The target is a phosphoribosyltransferase domain-containing protein from Balneolaceae.

Target sequence: MMILLDSKHMHRTIKRMSYQILEEAGDSSVCLVGINSRGFALAGILKESLDEVMPNPADIYQFREKSDETILFRNPPSESQILVIVDDVIFSGETMFNCFQKIPELFLYQKICVTVLADRGHRKFPILAGIVGLHVPTKLNEHVELLLDGNKPGQLVLIKR

Starting antibody Fv, with the heavy chain (HC) and light chain (LC) each numbered sequentially: VH: QVQLVQSGAEVKKPGSSVKVSCKASGGFSGEYVVSWVRQAPGQGLEWMGGIIILVGKPNYAQKFQGRVTITADESSAYMELSSLRSEDTAVYYCATGNFGISPNILLYWGQGTLVTVSS VL: DIQMTQSPSTLSASVGDRVTITCRASQNIRKFLAWYQQKPGKAPNLLIYKASNLHTGVPSRFSGSGSGTEFTLTISSLQPDDLATYYCQQYAYNVTFGQGTKVEVK

Backbone model:
Amino acid sequence: MMILLDSKHMHRTIKRMSYQILEEAGDSSVCLVGINSRGFALAGILKESLDEVMPNPADIYQFREKSDETILFRNPPSESQILVIVDDVIFSGETMFNCFQKIPELFLYQKICVTVLADRGHRKFPILAGIVGLHVPTKLNEHVELLLDGNKPGQLVLIKR
Amino acid sequence: QVQLVQSGAEVKKPGSSVKVSCKASGGFSGEYVVSWVRQAPGQGLEWMGGIIILVGKPNYAQKFQGRVTITADESSAYMELSSLRSEDTAVYYCATGNFGISPNILLYWGQGTLVTVSS
Amino acid sequence: DIQMTQSPSTLSASVGDRVTITCRASQNIRKFLAWYQQKPGKAPNLLIYKASNLHTGVPSRFSGSGSGTEFTLTISSLQPDDLATYYCQQYAYNVTFGQGTKVEVK
């Protein structure tokens, strides 16, 4: 197991990513959708950073890939919002595809940003993440994982299997 | 940056359908949005709808709802217009954007496909 | 459902003239307006997005301004290459185009 980002460097990386989101938003509000538990934990830290400087709090929601539950958005989609999809690691893009399938009215958002802590580069579903913490081209026997400390991001690690 | 190549001109009879294709030279990435815009002779631009490549979800202009079908695969997008009338004679353009900029901006345009509807 | 109205429908100007085209939206679209240039026999090309942002490669003589319901495309010094029809497009609520403004160079 190799540490790619310890807790300190990971929080600095997440802070940078939050300022990239702020730049993309401009005058618009932000709607965050975190994928599963790790994506949601990352989205939570991004929200904390954004809320420090934005006039309106960012909305935050969770997509659970293994659940039939519909995401209940508090605000309807509009061109006054950017949609930010957050995951810890993008690999084939399949989880991202499934998340997008569950979000209504994608054409109504001002823009849609794909935001990941790590990009492994092994696309089955071709999509470019717009905001990336770390590019980590991996071999097929390698796995990148965000380790959680409770409900909060801890470390980013590389694991050979 | 993106080059879009459309299928060739077509002559159709009233009541038939036409399917126009639009191919990206390097294929489509999931963040791409392909829109279809038509222009009747001597007239302005008219948006017909678009599709987000990643999810294959189309969005149609109200005027064309029920007559237009927009689809896509890895390298191509398609627009099918049914129940053709002479008023549908136009140049049909595909145009692509990137939903990271906006789902609705038309950055790169195909060359256009003339569809002529006549008896 | 948003109507976009351009004026004038046609204009004729000399090389070097300042040219102004206006576009009015039937309801508030904030800054979500784009301008396109279409030369005779060609597909349109994006000039400006978000009311005032020049697209990459567009000459600096083109500028855009406005917000809400009133928008302007300006060509500071008309060139022969600017013979085209210009379209505004809102993207706040789906897509609608203005009817176009044909610019003729004297």

All structures and effects on binding described here come from computation, not from measurement.

## Trial 1: HC I52M

HC I52M is predicted to strongly destabilize the complex. In the starting design, HC Ile52 of CDR-H2 rests against target Leu106 and Phe107. The variant cannot be placed reliably on the target, so its contacts are unknown. Methionine is also hydrophobic, but branched, less flexible isoleucine may suit this patch better in the starting background. The starting design remains the parent.

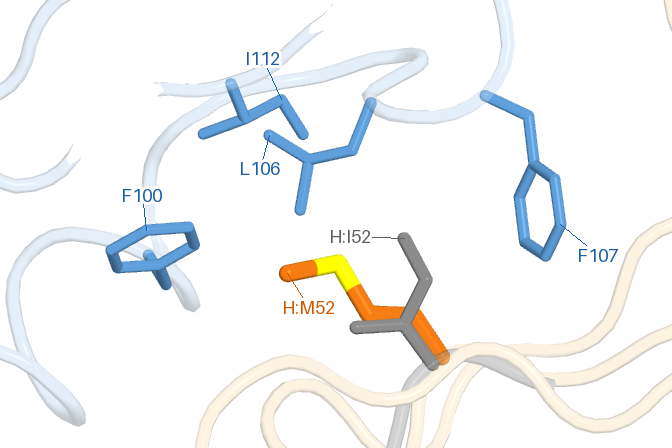
HC I52M laid onto the parent's pose near target Phe100, Leu106, Phe107 and Ile112, with the old side chain gray, the new one orange and target residues blue. The close-ups each come from a single predicted structure, whose polar contacts are dashed; only those that persist from model to model count as bonds in the text.

## Trial 2: HC I52M/K57R/G100F

With HC I52M/K57R/G100F, the predicted stability of the complex is about unchanged. HC Met52 keeps the contacts with target Leu106 and Phe107 and adds Ile112. HC Arg57 retains lysine's hydrogen bond to the target Ile103 backbone but loses Gln101. In CDR-H3, HC Phe100 reaches target Val114 and Leu128, which glycine did not.

Elsewhere, LC Tyr93 engages target Glu79, while HC Glu31 loses its bond to target Leu128. The companion edits appear to offset the cost of methionine, but none of the three is carried forward.

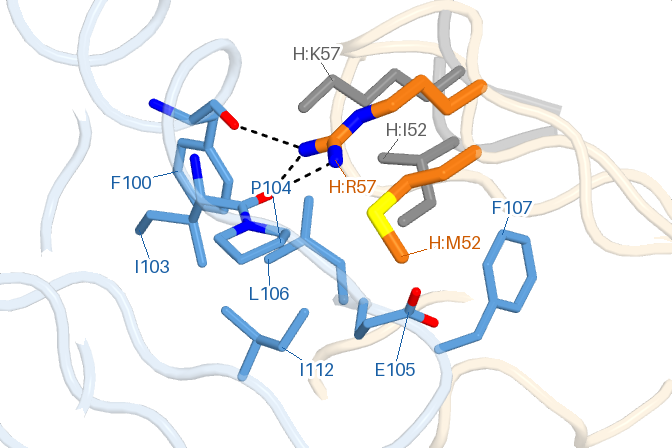
HC I52M/K57R with target Phe100, Ile103, Leu106, Phe107 and Ile112.

## Trial 3: HC L54V/G100V/P103W

A large destabilization is predicted for HC L54V/G100V/P103W. In the parent, HC Leu54 nestles among target Phe97, Phe100 and Ile127, HC Pro103 meets target Phe107, and HC Gly100 makes little contact. The variant has no dependable binding geometry. A shorter residue at HC 54 may leave a gap, or the added bulk may crowd CDR-H3, but these effects cannot be separated. The parent stays.

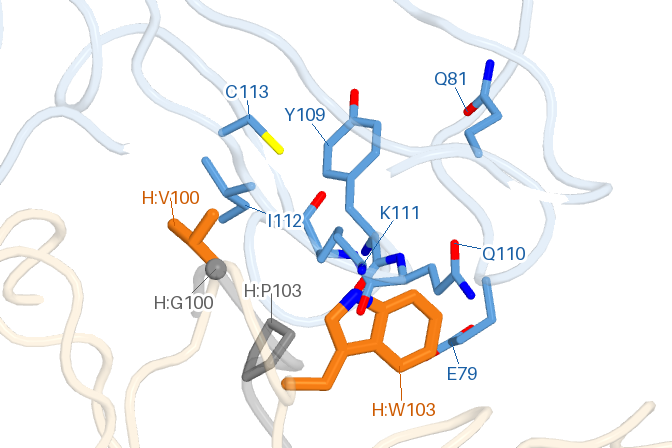
HC G100V/P103W overlaid on the parent's pose, beside target Glu79 and Tyr109 through Cys113.

## Trial 4: HC I101D and LC R30Y/Y91D

Combining HC I101D with LC R30Y/Y91D is predicted to destabilize the complex severely. In the parent, LC Arg30 lies against target Ser80, HC Ile101 grazes target Gln110 and Lys111, and LC Tyr91 grazes target Glu79. The new contacts are unresolved. Repulsion between LC Asp91 and target Glu79 is one possible cause, though no edit is isolated. All are dropped.

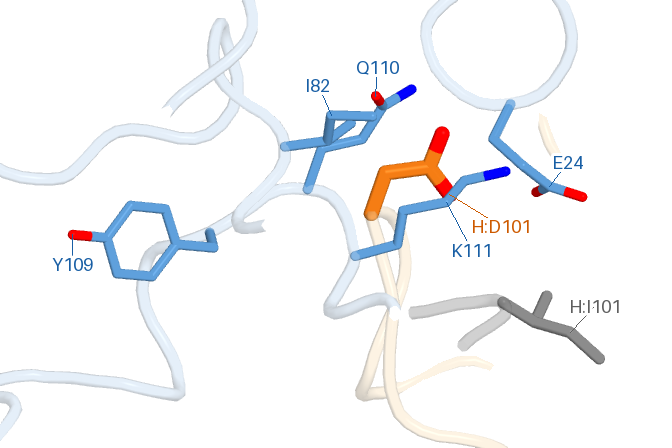
HC I101D laid onto the parent's pose, with target Glu24, Ile82, Tyr109, Gln110 and Lys111.

## Trial 5: HC I51R and LC Y93F

HC I51R with LC Y93F is expected to make the complex far less stable. Both original residues are peripheral: HC Ile51 brushes target Phe107, and LC Tyr93 brushes target Glu79. These faint contacts do not explain the result, and the variant yields no trustworthy bound structure. The parent is retained.

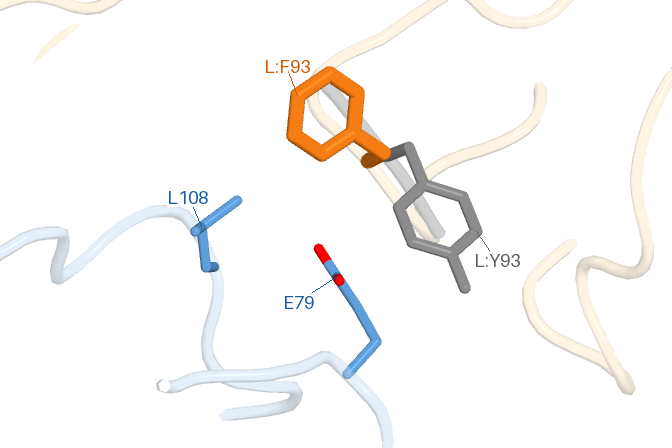
LC Y93F superimposed on the parent's pose near target Glu79 and Leu108.

## Trial 6: HC E31N

HC E31N is predicted to stabilize the complex. In CDR-H1, HC Glu31 hydrogen-bonds to the backbone of target Leu128, and asparagine keeps that bond while also settling against the leucine. A shorter, neutral amide is probably easier to bury beside a hydrophobic residue than a carboxylate.

New hydrogen bonds also run from HC Ser102 to the target Gln110 backbone and from LC Arg30 to the target Asp27 backbone, while LC Phe32 loses contact with target Glu79. This variant becomes the parent.

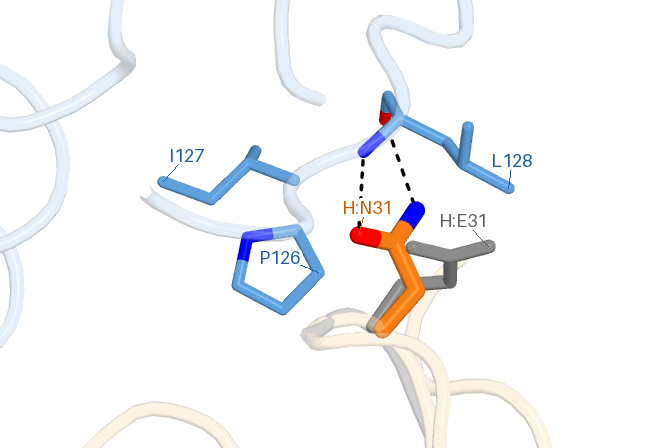
HC E31N beside target Pro126, Ile127 and Leu128.

## Trial 7: HC G100F

On its own, HC G100F is predicted to destabilize the complex sharply. Glycine only skims target Glu24, Lys111 and Ile112, whereas the new ring presses against target Ile112, Cys113 and Gly130. The added contact does not account for the loss. Perhaps this version of CDR-H3 accommodates the ring only with strain. The edit is not kept.

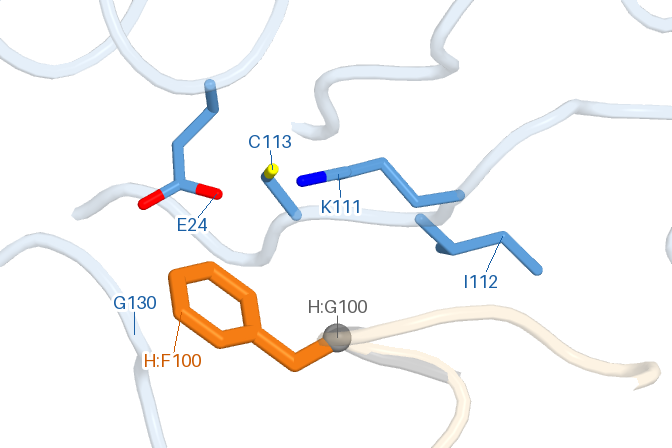
HC G100F among target Glu24, Lys111, Ile112, Cys113 and Gly130.

## Trial 8: HC G50E

The prediction for HC G50E is a greatly destabilized complex. HC Gly50 in CDR-H2 lies just within reach of target Phe107, and the variant finds no reliable placement. There may be too little room for a side chain here, and burying a charge could add to the cost. The parent keeps its glycine.

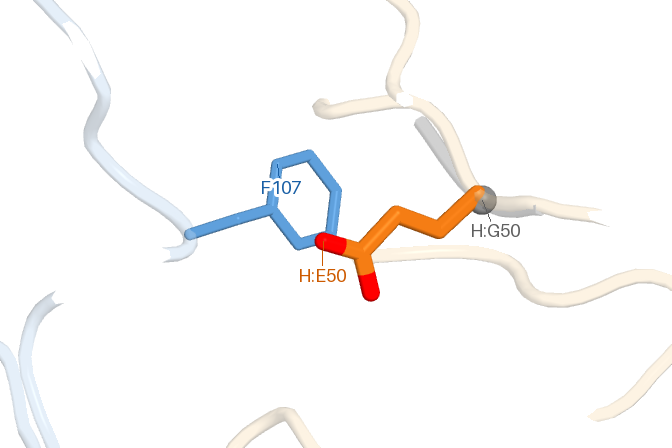
HC G50E overlaid on the parent's pose beside target Phe107.

## Trial 9: HC N104R

HC N104R brings a predicted stabilization of the complex. In CDR-H3, HC Asn104 hydrogen-bonds to the target Phe107 backbone. Arginine preserves this, reaches the target Tyr109 backbone as well, and lies along Phe107. Its length and hydrogen-bond donors plausibly suit the exposed carbonyls of this target loop.

HC Trp47 also meets target Phe107, and HC Val55 trades target Phe97 for Leu106. HC Lys57 loses a bond to the target Phe100 backbone and its packing with Gln101. The edit joins HC E31N in the parent.

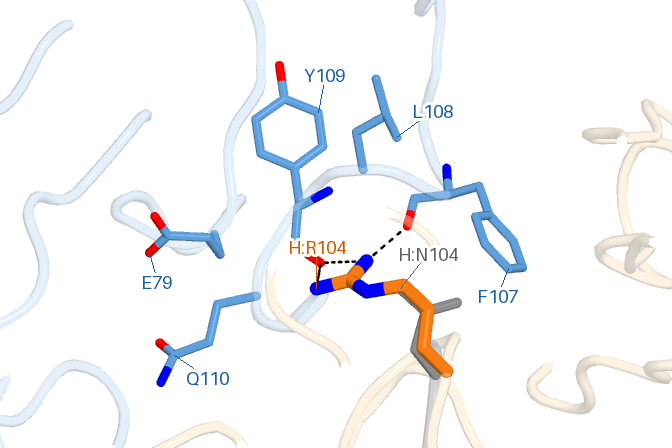
HC N104R with target Glu79 and Phe107 through Gln110.

## Trial 10: HC F28L

HC F28L leaves the predicted stability essentially the same. At this CDR-H1 position, phenylalanine and leucine both make only glancing contact with target Pro126, which suggests that the ring contributes little to the interface. The parent is unchanged.

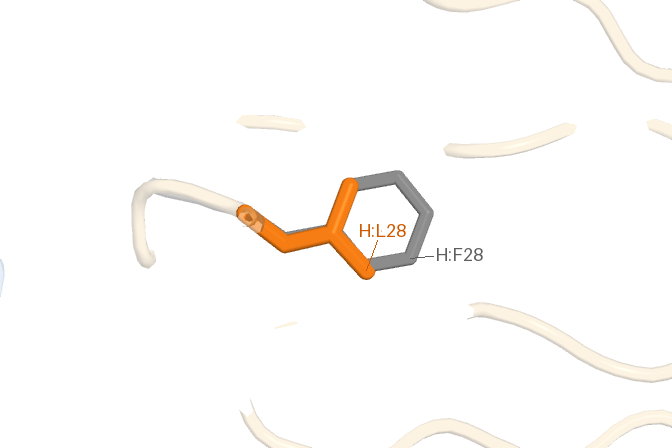
HC F28L, with no target residue close enough to be drawn.

## Trial 11: HC G100F/P103L

Together, HC G100F/P103L are predicted to stabilize the complex. HC Phe100 replaces glycine's faint contacts with packing against target Glu24, Cys113, Gly130 and Ile131. Where HC Pro103 met target Phe107, leucine also covers target Tyr109, Lys111 and Ile112 and forms a main-chain hydrogen bond with Gln110. LC Arg30 bonds to the target Asp27 backbone, while HC Trp47 and Arg104 lose packing with target Phe107, and HC Val55 with target Leu106.

Replacing proline frees the backbone and supplies an amide NH, which may let the loop seat the ring that was disfavored in trial 7. However, HC P103L is not tested alone, and the parent now also carries HC Arg104. Both edits are carried forward.

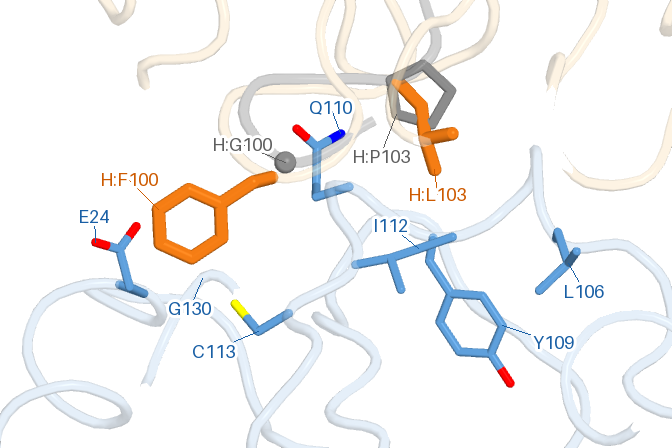
HC G100F/P103L with target Glu24, Tyr109, Gln110, Ile112, Cys113 and Gly130.

## Trial 12: HC V55I/K57R/F99I

HC V55I/K57R/F99I is predicted to destabilize the complex by a wide margin. HC Ile55 adds target Leu106 to valine's contacts, and HC Arg57 bonds to the target Gln101 and Ile103 backbone where lysine had little contact. HC Ile99 keeps its packing and main-chain bond with target Ile112 but loses phenylalanine's contact with target Phe100.

Although HC Leu54 and Phe100 gain packing, HC Gly30 and Asn31 release target Pro126 and Leu128. The lost aromatic contact and CDR-H1 bonds may outweigh the gains, but no single edit can be blamed. The set is discarded.

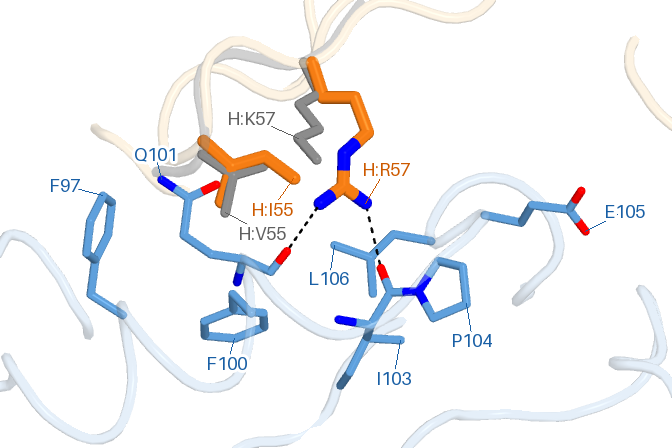
HC V55I/K57R near target Phe97, Phe100, Gln101, Ile103 and Leu106.

## Trial 13: HC I52M

In the current parent, HC I52M is predicted to strongly destabilize the complex. HC Ile52 still sits against target Leu106 and Phe107, and the methionine variant again lacks a credible bound arrangement. The tolerance in trial 2 thus seems specific to that combination, since having HC Phe100 is not enough here. Isoleucine stays.

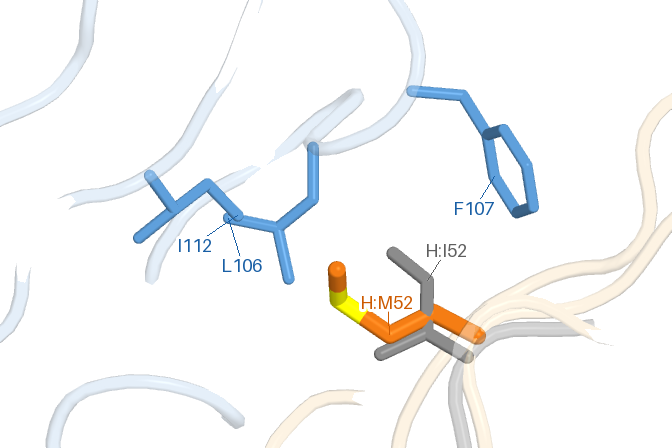
HC I52M laid onto the parent's pose beside target Leu106, Phe107 and Ile112.

## Trial 14: HC K57R/P58T and LC Y93K

Stabilization of the complex is predicted for HC K57R/P58T with LC Y93K. HC Lys57 only brushes target Gln101 and Phe107, whereas arginine bonds to the target backbone at Phe100, Gln101 and Ile103 and leans on Leu106. HC Thr58, like proline, scarcely reaches target Phe107. LC Lys93 contacts target Glu79 as tyrosine did, now with a complementary charge.

Arginine seems well matched to the carbonyls at the end of this target helix. Yet the sets containing it in trials 2 and 12 brought no gain, so the credit belongs to the combination. All three edits enter the parent.

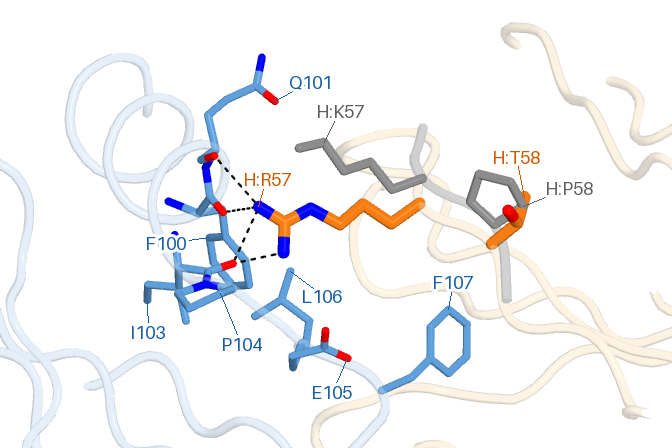
HC K57R/P58T with target Phe100, Gln101, Ile103, Leu106 and Phe107.

## Trial 15: HC G30D/F100Y

HC G30D/F100Y is expected to destabilize the complex heavily. In the parent, HC Gly30 shares a main-chain hydrogen bond with target Pro126, and HC Phe100 fits against target Glu24, Cys113 and Gly130. The variant's contacts cannot be established. Aspartate may disturb a backbone shape that glycine allows, or the tyrosine hydroxyl may lack room. Neither edit is kept.

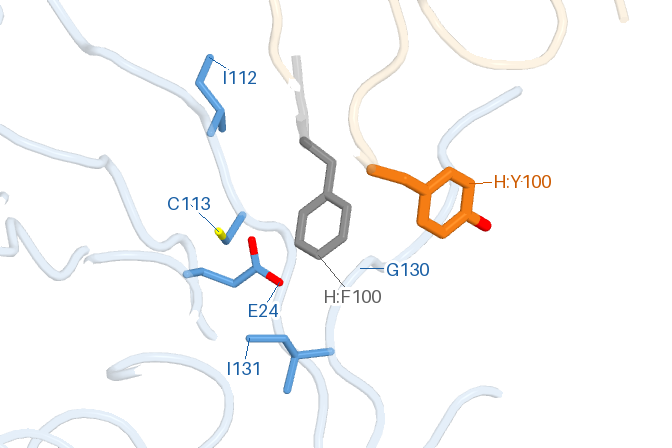
HC F100Y superimposed on the parent's pose among target Glu24, Ile112, Cys113, Gly130 and Ile131.

## Trial 16: HC G50Y and LC R30K

Pairing HC G50Y with LC R30K gives a large predicted destabilization. In the parent, HC Gly50 borders target Phe107 and LC Arg30 rests on target Asp27, but no clear binding mode emerges for the variant. Crowding by tyrosine would agree with trial 8, although the LC edit may also contribute. The parent stands.

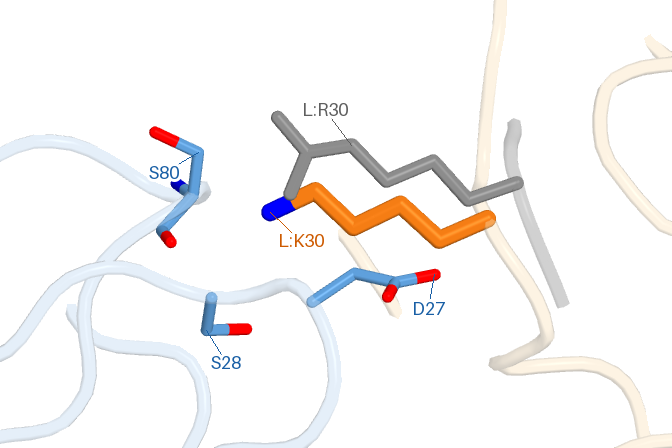
LC R30K overlaid on the parent's pose near target Asp27, Ser28 and Ser80.

## Trial 17: HC G50N

HC G50N is predicted to destabilize the complex greatly. Glycine makes marginal contact with target Phe107, and the asparagine variant cannot be positioned with confidence. Acidic, aromatic and neutral polar replacements all accompany large losses, suggesting that space or backbone geometry matters more here than charge. The edit is dropped.

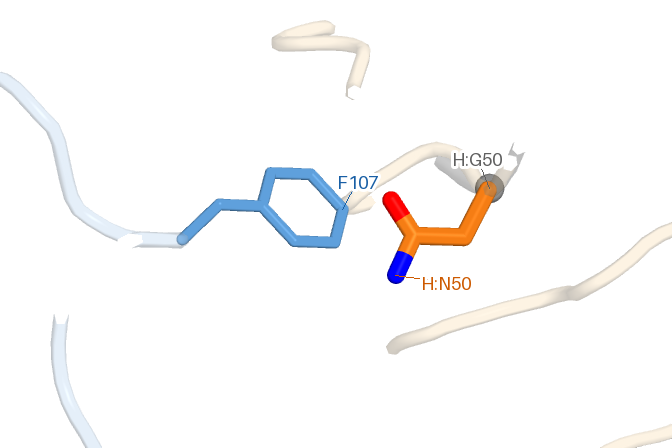
HC G50N laid onto the parent's pose next to target Phe107.

## The resulting design

The best design is the one from trial 14, which carries HC E31N/K57R/P58T/G100F/P103L/N104R and LC Y93K. Its interface is modelled with confidence, and it is predicted to form a far more stable complex than the starting design.

Final sequence: VH: QVQLVQSGAEVKKPGSSVKVSCKASGGFSGNYVVSWVRQAPGQGLEWMGGIIILVGRTNYAQKFQGRVTITADESSAYMELSSLRSEDTAVYYCATGNFFISLRILLYWGQGTLVTVSS VL: DIQMTQSPSTLSASVGDRVTITCRASQNIRKFLAWYQQKPGKAPNLLIYKASNLHTGVPSRFSGSGSGTEFTLTISSLQPDDLATYYCQQYAKNVTFGQGTKVEVK

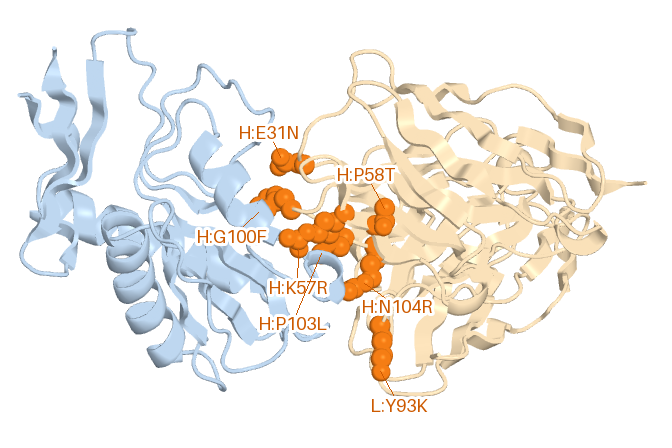
The whole final complex, with the target pale blue, the binder pale orange and the side chains that differ from the start as orange spheres.

## What the target wants from a binder

The predictions favor hydrophobic coverage of target Phe97, Phe100, Leu106, Phe107 and Ile112. Aliphatic HC Val33, Ile52, Leu54 and Val55 supply much of it, alongside aromatic HC Phe99. Phenylalanine at HC 100 extends this surface toward target Cys113 and Gly130, but brings a predicted gain only when introduced with leucine at HC 103.

Around this core, they favor hydrogen bonds to the target's backbone. These come from a neutral amide at HC 31, arginine at HC 104 and, with its companion edits, arginine at HC 57. HC Gly30, Phe99 and Leu103 pair their own main chains with target Pro126, Ile112 and Gln110, respectively. The LC lines the edge of the site, with Arg30 at target Asp27, Lys93 at target Glu79, and Phe32, Tyr91 and Ala92 at target Gln110.

The predictions argue against replacing HC Gly50, and against introducing HC Met52 or HC Phe100 alone. Smaller side chains at HC 54 or 99, tyrosine at HC 100 and new aspartates in the binding loops also look unfavorable, though each appears only with other edits. Extra contact is not enough in itself: the favored designs add it while preserving the hydrophobic core and the CDR-H1 bonds to the target's backbone.